Side-chain swaps in an antibody Fv against a DUF2442 domain-containing protein

The target is a DUF2442 domain-containing protein from Bacteroidota.

Target sequence: MNTLKNKKTDIRAKDPIDILVFEKGLRIKKVIIDKELDLIGVILNNGKILESKISHYPKLKNAPEQELEKWQLISKGIGITWENLDEDLSVKGFIHTVAINEMLEHLQSSTNLGRATV

Starting Fv, numbered sequentially along each chain: VH: QVQLQQSGPRLVRPSQTLSLTCAISGDSISNDGRQWSWIRQSPSRGLEWLGRTLYSSEWINDYAVSVKSRITVNPDTSRNQFTLQLNSVTPEDTALYYCARFEIGSTPQEEDIVYWGQGTLVTVSS VL: QSALTQPASVSGSPGQSITISCTGTSSDKGEILLVSWYQQHPDKAPKVLLYEVSKRPSGVSSRFSGSKSGNTASLTISGLQAEDQADYHCSSLSKDKVTVFGGGTKLTVL

Predicted starting complex, target first:
């Protein structure tokens, strides 16, 4: 008897970000800040790097670089905190934000003729 | 103390496969936080990162675009070593090859650490 | 074809300060964000001088300092000494998330 009661178990089991974080143990190892470039980056424990813009985060966007550099990891890289700025980011949330913003940039890029040549 | 000991042939003919081994002592290849890399150096190209393997719940490989179609880096947990295979070599692959362990510090106080093998000069020539 | 451009050589006299540049060549996305500098004496493997642009590992003299501005990182050696004669390499992460090295700079101490 292997009929599961509902789709919610299957949906959670198939969320690829949850698999990466909770089954594969994906974690943040280091945070990189460059305010001149409007860049926040994370180095993950699988060797990959994710990048986003500091300006995408309301509580970070106006902080000076010295305050942005006061990050600390939560729970060995499940998240990042800036207590001085009252901001927390999870590894899952950061991945989601990066993915959404990259998709939005793709959809909002000039839909002009550049794509037609591929 | 961590030591990386390289071995492998120093002369390889064009079109063959270059194979080098890096044996690890004082550490385990499957420990978290280690990136097991191959780097080469030639007068014409300087230092050139080739690729790496690392363990994070599974083995993950990344390779430089310039060699991606020809390179394989393989971990061997039973022998505590990792290998470089570079297929279809040409004289332009003549270089001093290093293995290295990179370890990125995870707090502001932890420094990045790199250990290097002794280097192996490989000549690709008829 | 290094993605990072360094001068081929620089020279200076003992006691002077010199600067070696490392410039990204094609990316607008912070290609020189995690710059490291390596010193390499003849017949030796490279040794880390700086990482994360300006951080010094234990045992590295404070005469070595680093900075960046825009797409250019700089290594400065103050109080130049004869033993500083060596090759110097920068490295950084590319937008392909792999490590790249500069072409290297030979420093001659006159």
């Amino acid at each position: 008897m292997n009929t599961l009661k509902n789709k919610k178990t299957d949906i959670r089991a198939k969320d690829p970000i949850d698999i990466l974080v909770f089954e594969k143990g994906l974690r943040i190892k280091k945070v990189i800040i460059d305010k001149e470039l409007d860049l926040i980056g994370v180095i993950l424990n699988n060797g990959k790097i994710l990048e986003s813009k500091i300006s995408h985060y309301p509580k970070l966007k106006n902080a000076p670089e010295q305050e942005l550099e006061k990050w600390q990891l939560i729970s060995k890289g499940i998240g990042i905190t800036w207590e001085n700025l009252d901001e927390d980011l999870s590894v899952k949330g950061f991945i989601h934000t990066v993915a959404i913003n990259e998709m939005l940039e793709h959809l909002q890029s000039s839909t002009n003729l550049g794509r037609a040549t591929v | 103390q961590v030591q990386l000991q390289q071995s492998g042939p120093r002369l390889v003919r064009p079109s063959q496969t270059l194979s080098l081994t890096c044996a690890i002592s004082g550490d385990s290849i499957s420990n978290d936080g280690r990136q097991w890399s191959w780097i080469r150096q030639s007068p014409s190209r300087g230092l050139e990162w080739l690729g790496r393997t690392l363990y994070s719940s599974e083995w993950i490989n990344d390779y430089a675009v310039s060699v991606k179609s020809r390179i394989t880096v393989n971990p061997d947990t039973s022998r505590n070593q990792f290998t470089l295979q570079l297929n279809s070599v040409t004289p332009e692959d003549t270089a001093l090859y290093y293995c290295a362990r990179f370890e990125i510090g995870s707090t502001p106080q932890e420094e990045d650490i790199v250990y290097w093998g002794q280097g192996t000069l490989v000549t690709v020539s008829s | 074809q290094s993605a990072l451009t360094q001068p081929a050589s620089v020279s200076g006299s003992p006691g002077q300060s010199i600067t070696i540049s490392c410039t990204g060549t094609s990316s607008d996305k912070g290609e020189i964000l995690l710059v490291s500098w390596y010193q390499q004496h003849p017949d030796k493997a490279p040794k880390v001088l700086l990482y994360e642009v300006s951080k010094r590992p234990s045992g590295v003299s404070s005469r070595f300092s680093g900075s960046k501005s825009g797409n250019t990182a700089s290594l400065t050696i103050s109080g130049l000494q004869a033993e500083d004669q060596a090759d110097y390499h920068c490295s950084s992460l590319s937008k392909d998330k792999v490590t790249v090295f500069g072409g290297g700079t030979k420093l001659t101490v006159l």

Nothing here has been measured at the bench: the structures and all effects on binding are computed predictions.

(1) With the starting Fv as the template, the first variant is heavy I60V/G105S. Heavy I60 in CDR-H2 rests against target N46, and heavy G105 in CDR-H3 hydrogen-bonds through its backbone to target K30. Predicted binding is essentially unchanged, and the template stays. Valine only grazes target N46 and K48, while serine keeps the backbone bond, which presumably does not require glycine.

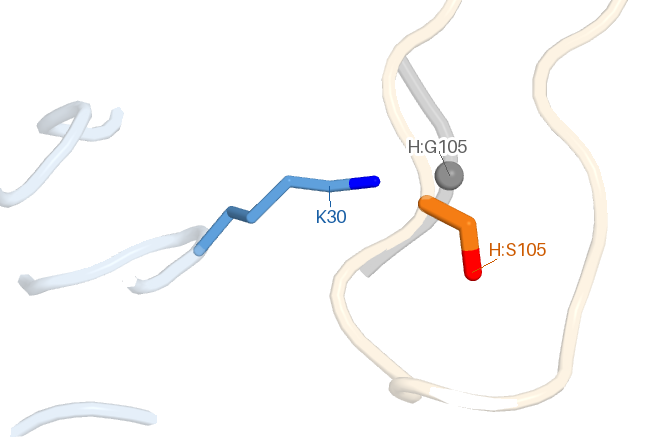
Heavy G105S beside target K30, with the old residue in gray, the new one in orange and the target in blue. Here and below, any dashes link polar atoms that lie close in one sampled model; a bond that most other predictions lack is treated as absent in the text.

(2) Light L34I alters a CDR-L1 leucine that lies against target I32 and I43. The modelled interface is about as good as before, and the swap is not kept. Isoleucine covers the same hydrophobic residues, as might be expected of an isomer. The pose shifts, so that heavy S106 gains a hydrogen bond to target K29 while heavy E58 loses its salt bridge to target K24.

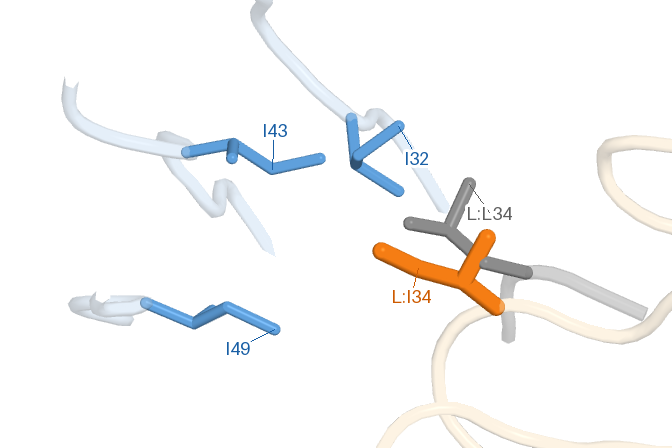
Light L34I with target I32, I43 and I49.

(3) Heavy S57D replaces a CDR-H2 serine that touches target K24 and hydrogen-bonds to its backbone. The prediction hardly moves, so the template stands. Aspartate stays against the lysine but gives up the hydrogen bond and forms no salt bridge, suggesting that a nearby opposite charge is not enough in itself.

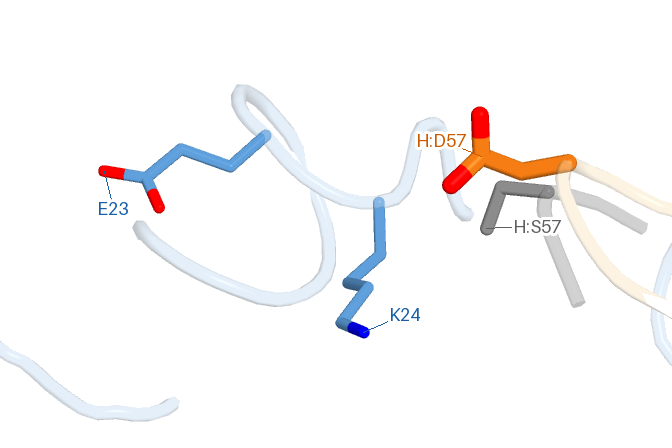
Heavy S57D with target E23 and K24.

(4) Heavy I104D changes the CDR-H3 isoleucine in contact with target I43. The result is a large predicted loss, and isoleucine is retained. The variant cannot be placed reliably on the target, so there are no new contacts to interpret. One plausible cause is the cost of stripping water from a carboxylate beside a hydrophobic side chain.

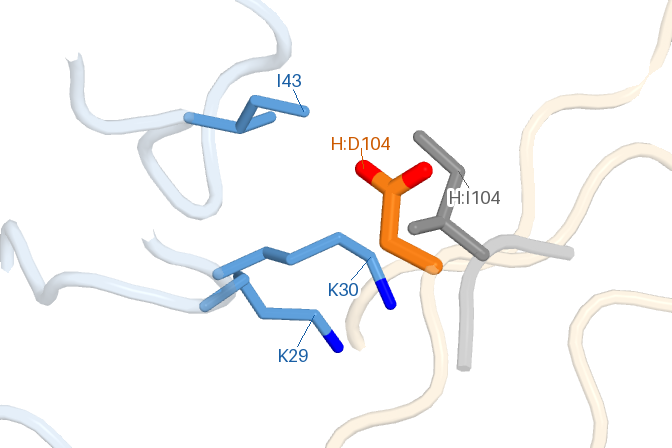
Heavy I104D with target K29, K30 and I43.

(5) Heavy L54F/G105T alters a CDR-H2 leucine lying on target N46 and the glycine whose backbone bonds to target K30. Neither gain nor loss is predicted, and the template remains. Phenylalanine still meets target N46, and threonine hydrogen-bonds to target K30. In a shifted pose, heavy D32 gains a salt bridge to target K29 while heavy E58 loses its own to target K24, changes that may offset each other.

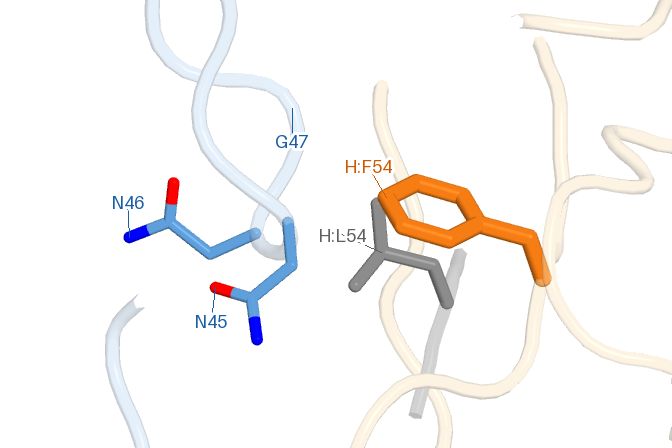
Heavy L54F with target N45, N46 and G47.

(6) Heavy S57G/G105T pairs the same threonine swap, beside target K30, with removal of the serine side chain at target K24. The modelled interface holds level, and neither swap is kept. Glycine makes no lasting contact, threonine again bonds to target K30, and the pose shifts with the same exchange of salt bridges. New hydrogen bonding from heavy S56 to target N45 may compensate for the missing serine.

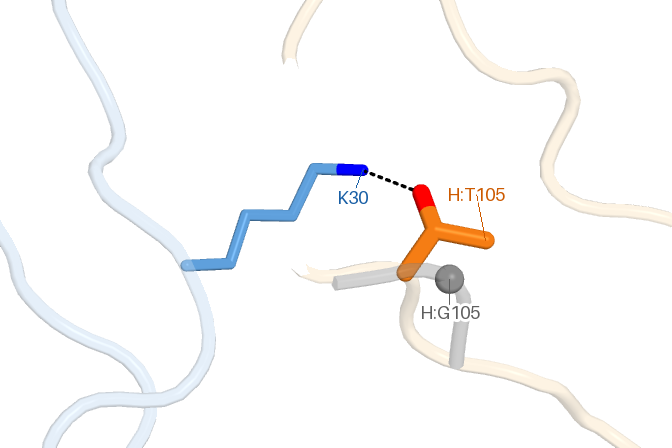
Heavy G105T with target K30.

(7) Heavy I104Y puts an aromatic ring in place of the isoleucine on target I43. The modelled interface improves, and this variant becomes the template. Tyrosine reaches target K30 as well as I43, and light K97 comes against target E51, although the backbone bond from heavy G105 is lost. The ring may suit the aliphatic stem of the lysine in this template, while avoiding the charge that aspartate brings.

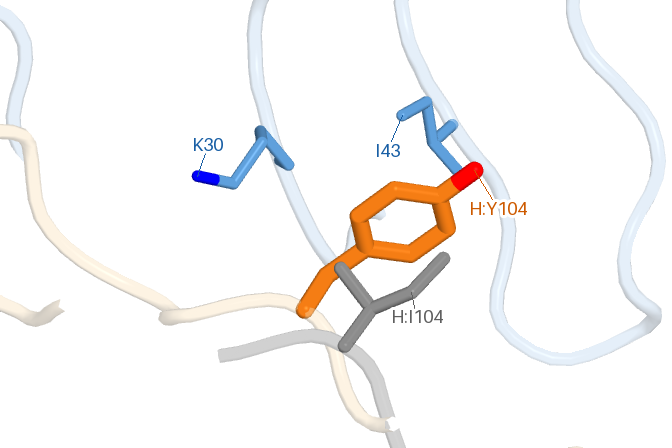
Heavy I104Y with target K30 and I43.

(8) Light L33I changes a CDR-L1 leucine that, in this template, only brushes target L37, L39 and E51. A predicted gain follows, and the swap is carried forward. Isoleucine settles against target L39, perhaps because branching nearer the backbone fits this surface more closely. The gain comes even though heavy S57 and E58 lose contacts with target K24.

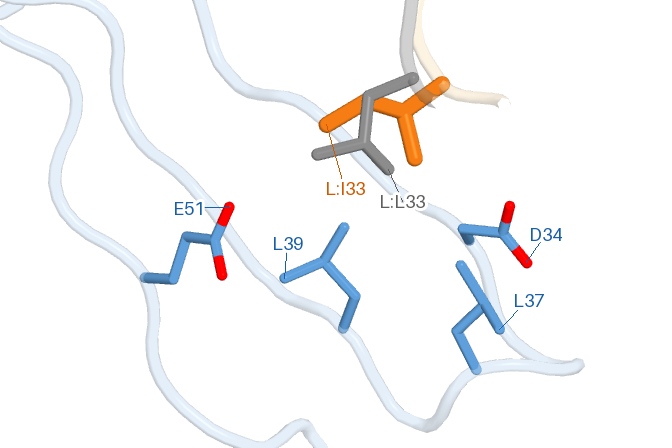
Light L33I with target D34, L37, L39 and E51.

(9) Heavy S56A/light G30V alters a CDR-H2 serine resting on target N46 and a CDR-L1 glycine that scarcely reaches target L37. The pair brings a predicted gain and enters the template. Alanine lies against target N45, and valine meets target I32, I49 and E51. Nearby, light K29 gains a hydrogen bond to the backbone of target L37. Covering hydrophobic surface with valine is an attractive explanation, but the contributions of the two swaps cannot be separated.

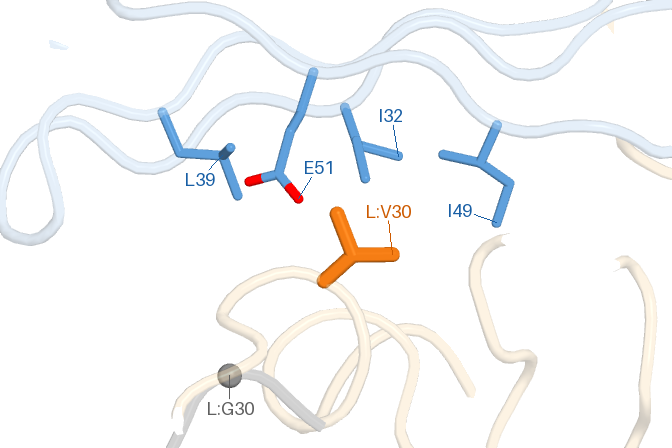
Light G30V with target I32, L39, I49 and E51, the old binder superposed on the new pose.

(10) Heavy T107D/light K97A involves a CDR-H3 threonine that skims target W71 and a CDR-L3 lysine that now has no stable partner on the target. Predicted binding stays much the same, as does the template. Aspartate remains at the fringe of target W71, and alanine touches target G47. Both positions seem peripheral enough to tolerate a change of charge.

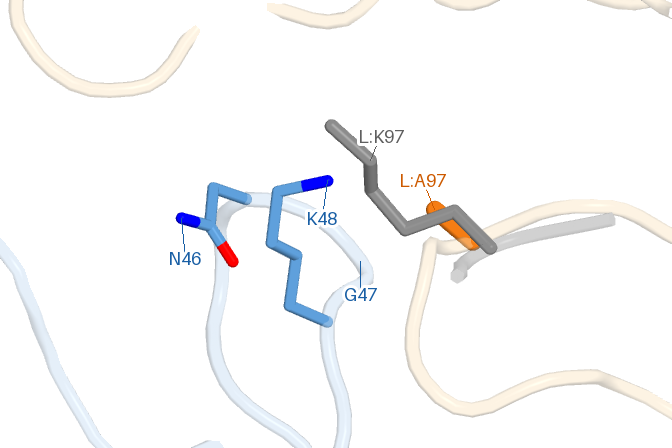
Light K97A with target N46, G47 and K48.

(11) Heavy S57N replaces a serine that is now only loosely in touch with target K24 and G25. No appreciable change is predicted, and serine stays. Asparagine leans on target K24 and hydrogen-bonds to the backbone of target E23. That bond may do little more than replace one made with water.

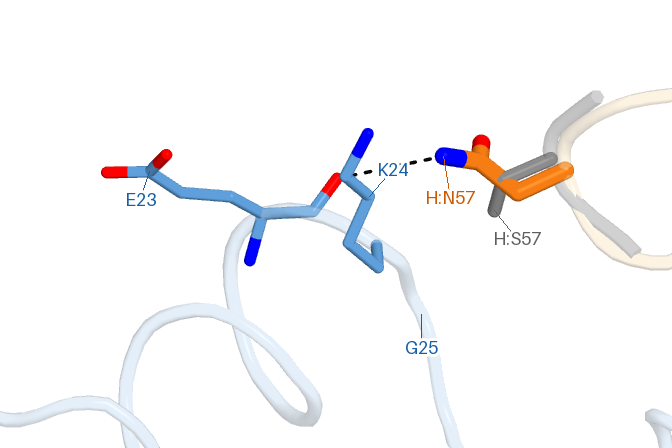
Heavy S57N with target E23, K24 and G25.

(12) Light L34W enlarges the leucine on target I32 and I43. The modelled interface deteriorates, and the swap is dropped. Tryptophan keeps those contacts, extends to target G41 and I49 and hydrogen-bonds to target E51. However, light K29 loses its bond to target L37, light V30 leaves target I32, and heavy Y104 leaves target K29. The bulky ring probably makes its contacts at the expense of the surrounding fit.

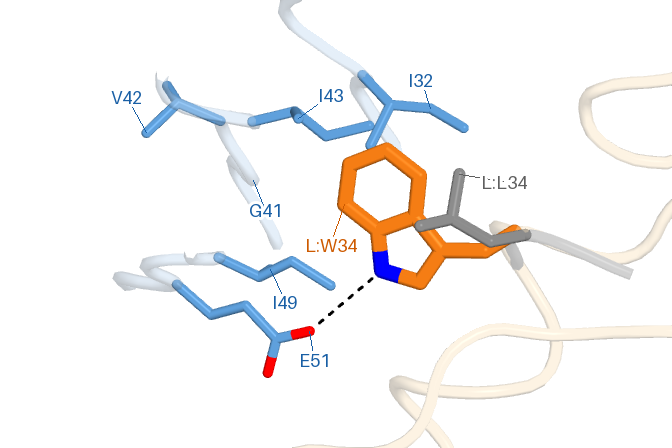
Light L34W with target I32, G41, I43, I49 and E51.

(13) Heavy P108V/light L34Y changes a CDR-H3 proline lying against target W71 and the same leucine on target I32 and I43. The predicted loss is large, and the template is kept. Valine contacts target K70 and W71, while tyrosine meets target K30 and I32 but no longer I43. The same surrounding contacts disappear as with tryptophan, which again suggests crowding at light 34, although removing the proline may also loosen CDR-H3.

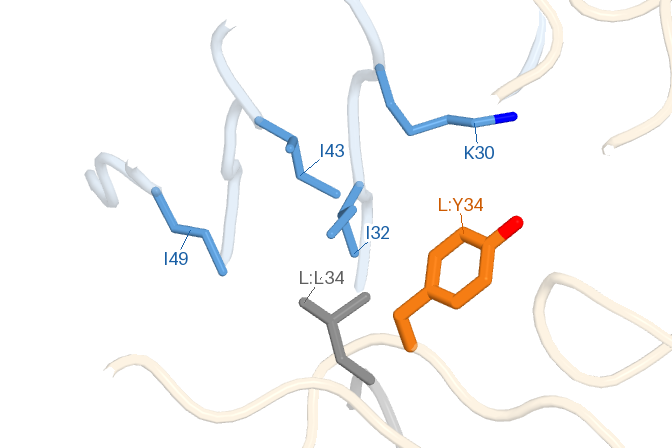
Light L34Y with target K30, I32, I43 and I49.

(14) Heavy S57Y/light I33R replaces the serine grazing target K24 and G25 and the isoleucine now resting on target I32, D34 and L39. The modelled interface improves, and both swaps join the template. Tyrosine spreads over target K24, G25, L26 and N46 and hydrogen-bonds to the last of these. Arginine preserves the contacts of isoleucine, adding a salt bridge to target D34 and a hydrogen bond to the backbone of target I33. Each combines surface coverage with polar bonding, so either or both could account for the gain.

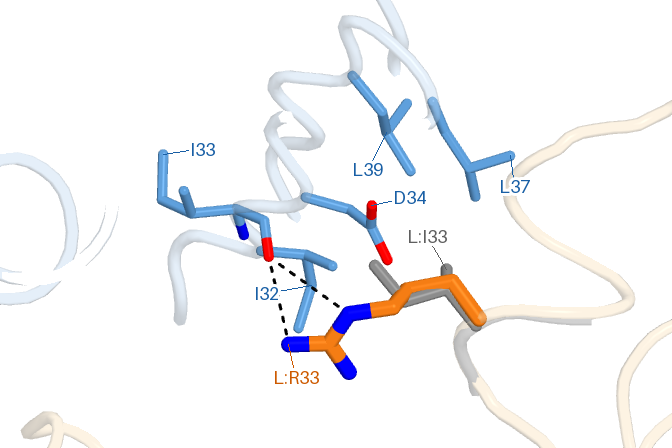
Light I33R with target I32, I33, D34, L37 and L39.

(15) Heavy R52Q/Y57L alters a CDR-H2 arginine at the edge of target N46 and G47, together with the tyrosine spanning target K24, G25, L26 and N46. The modelled interface deteriorates sharply, and neither swap is adopted. Glutamine has no persistent contact, and leucine holds only target K24. Losing the reach and hydrogen bond of tyrosine is a likely cause, but a role for the arginine cannot be excluded.

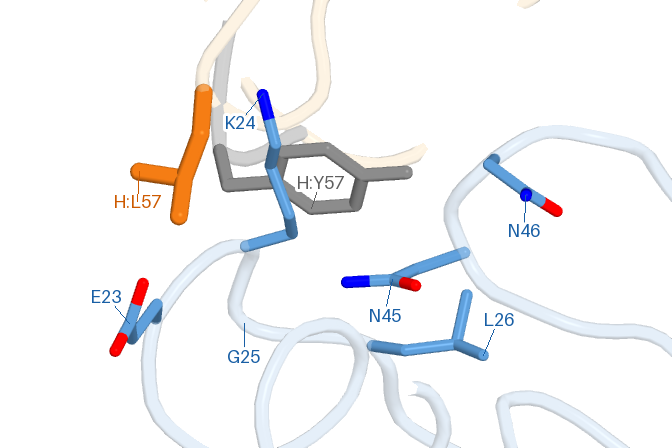
Heavy Y57L with target K24, G25, L26 and N46.

(16) Heavy Y104T shortens the CDR-H3 residue now lying across target K29, K30 and I43. Predicted binding is about level, and tyrosine remains in the template. Threonine only just reaches target K29, while heavy R52 closes on target G47. The contacts do not explain why so little is lost; the advantage of tyrosine in variant 7 may depend on the rest of the interface.

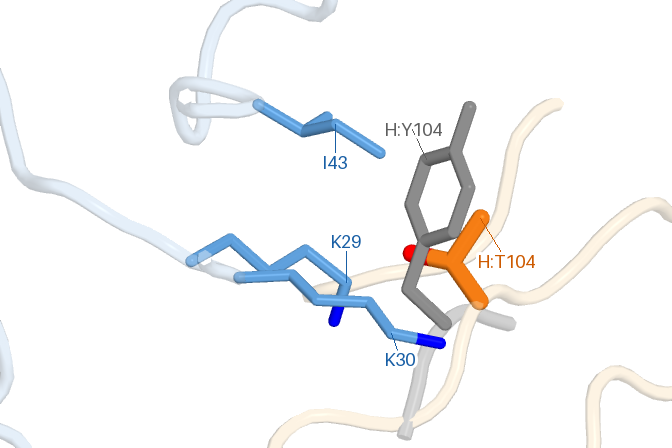
Heavy Y104T with target K29, K30 and I43.

(17) Light V30L lengthens the valine that now sits against target L39, I49 and E51. The swap is predicted to be neutral, and valine is kept. Leucine touches the same residues, which suggests that this patch accepts either aliphatic shape.

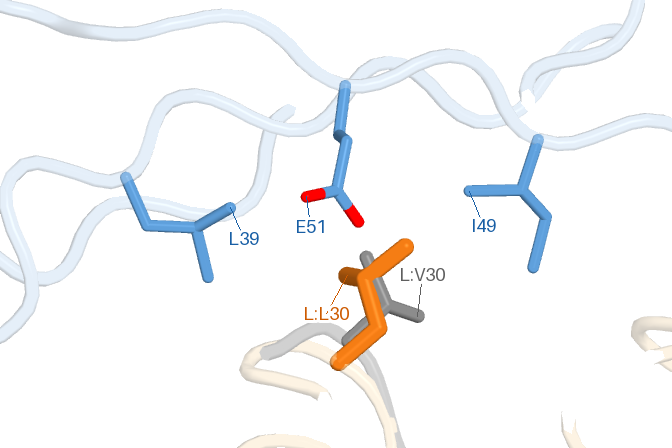
Light V30L with target L39, I49 and E51.

The best design overall is variant 14. It carries heavy S56A/S57Y/I104Y and light G30V/L33R, and shows a large predicted gain over the starting Fv.

Final Fv: VH: QVQLQQSGPRLVRPSQTLSLTCAISGDSISNDGRQWSWIRQSPSRGLEWLGRTLYAYEWINDYAVSVKSRITVNPDTSRNQFTLQLNSVTPEDTALYYCARFEYGSTPQEEDIVYWGQGTLVTVSS VL: QSALTQPASVSGSPGQSITISCTGTSSDKVEIRLVSWYQQHPDKAPKVLLYEVSKRPSGVSSRFSGSKSGNTASLTISGLQAEDQADYHCSSLSKDKVTVFGGGTKLTVL

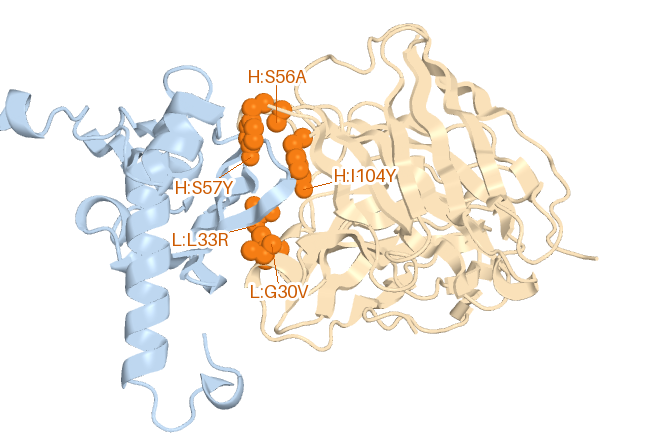
The whole final complex, with the target in pale blue, the binder in pale orange and the side chains that differ from the start as orange spheres.

The predictions favor a binder whose CDR-L1 covers the hydrophobic strand residues of the target, notably I32, L39 and I49. This means valine or leucine at light 30 and a leucine-sized aliphatic residue at light 34. At light 33, isoleucine is preferred to leucine, and the best design has arginine, whose stem covers the same surface while its charged tip pairs with target D34. On the heavy chain, that design has tyrosine at 57, linking the target loops around K24 and N46, and alanine at 56. These two residues, like light V30 and R33, are favored as parts of paired swaps. Heavy 104, beside target K29, K30 and I43, appears to need an uncharged side chain: tyrosine outperforms isoleucine, though threonine serves about as well in the final setting.

Around these positions lie modelled salt bridges whose binder residues are never swapped: heavy E58 with target K24, heavy D62 with target K48, heavy D112 and light E52 with target K30, and light K68 with target D34 and E36. The predictions argue against aspartate at heavy 104, large aromatic rings at light 34, and giving up heavy R52 and Y57 together. They favor added contact where it leaves the neighboring fit largely intact.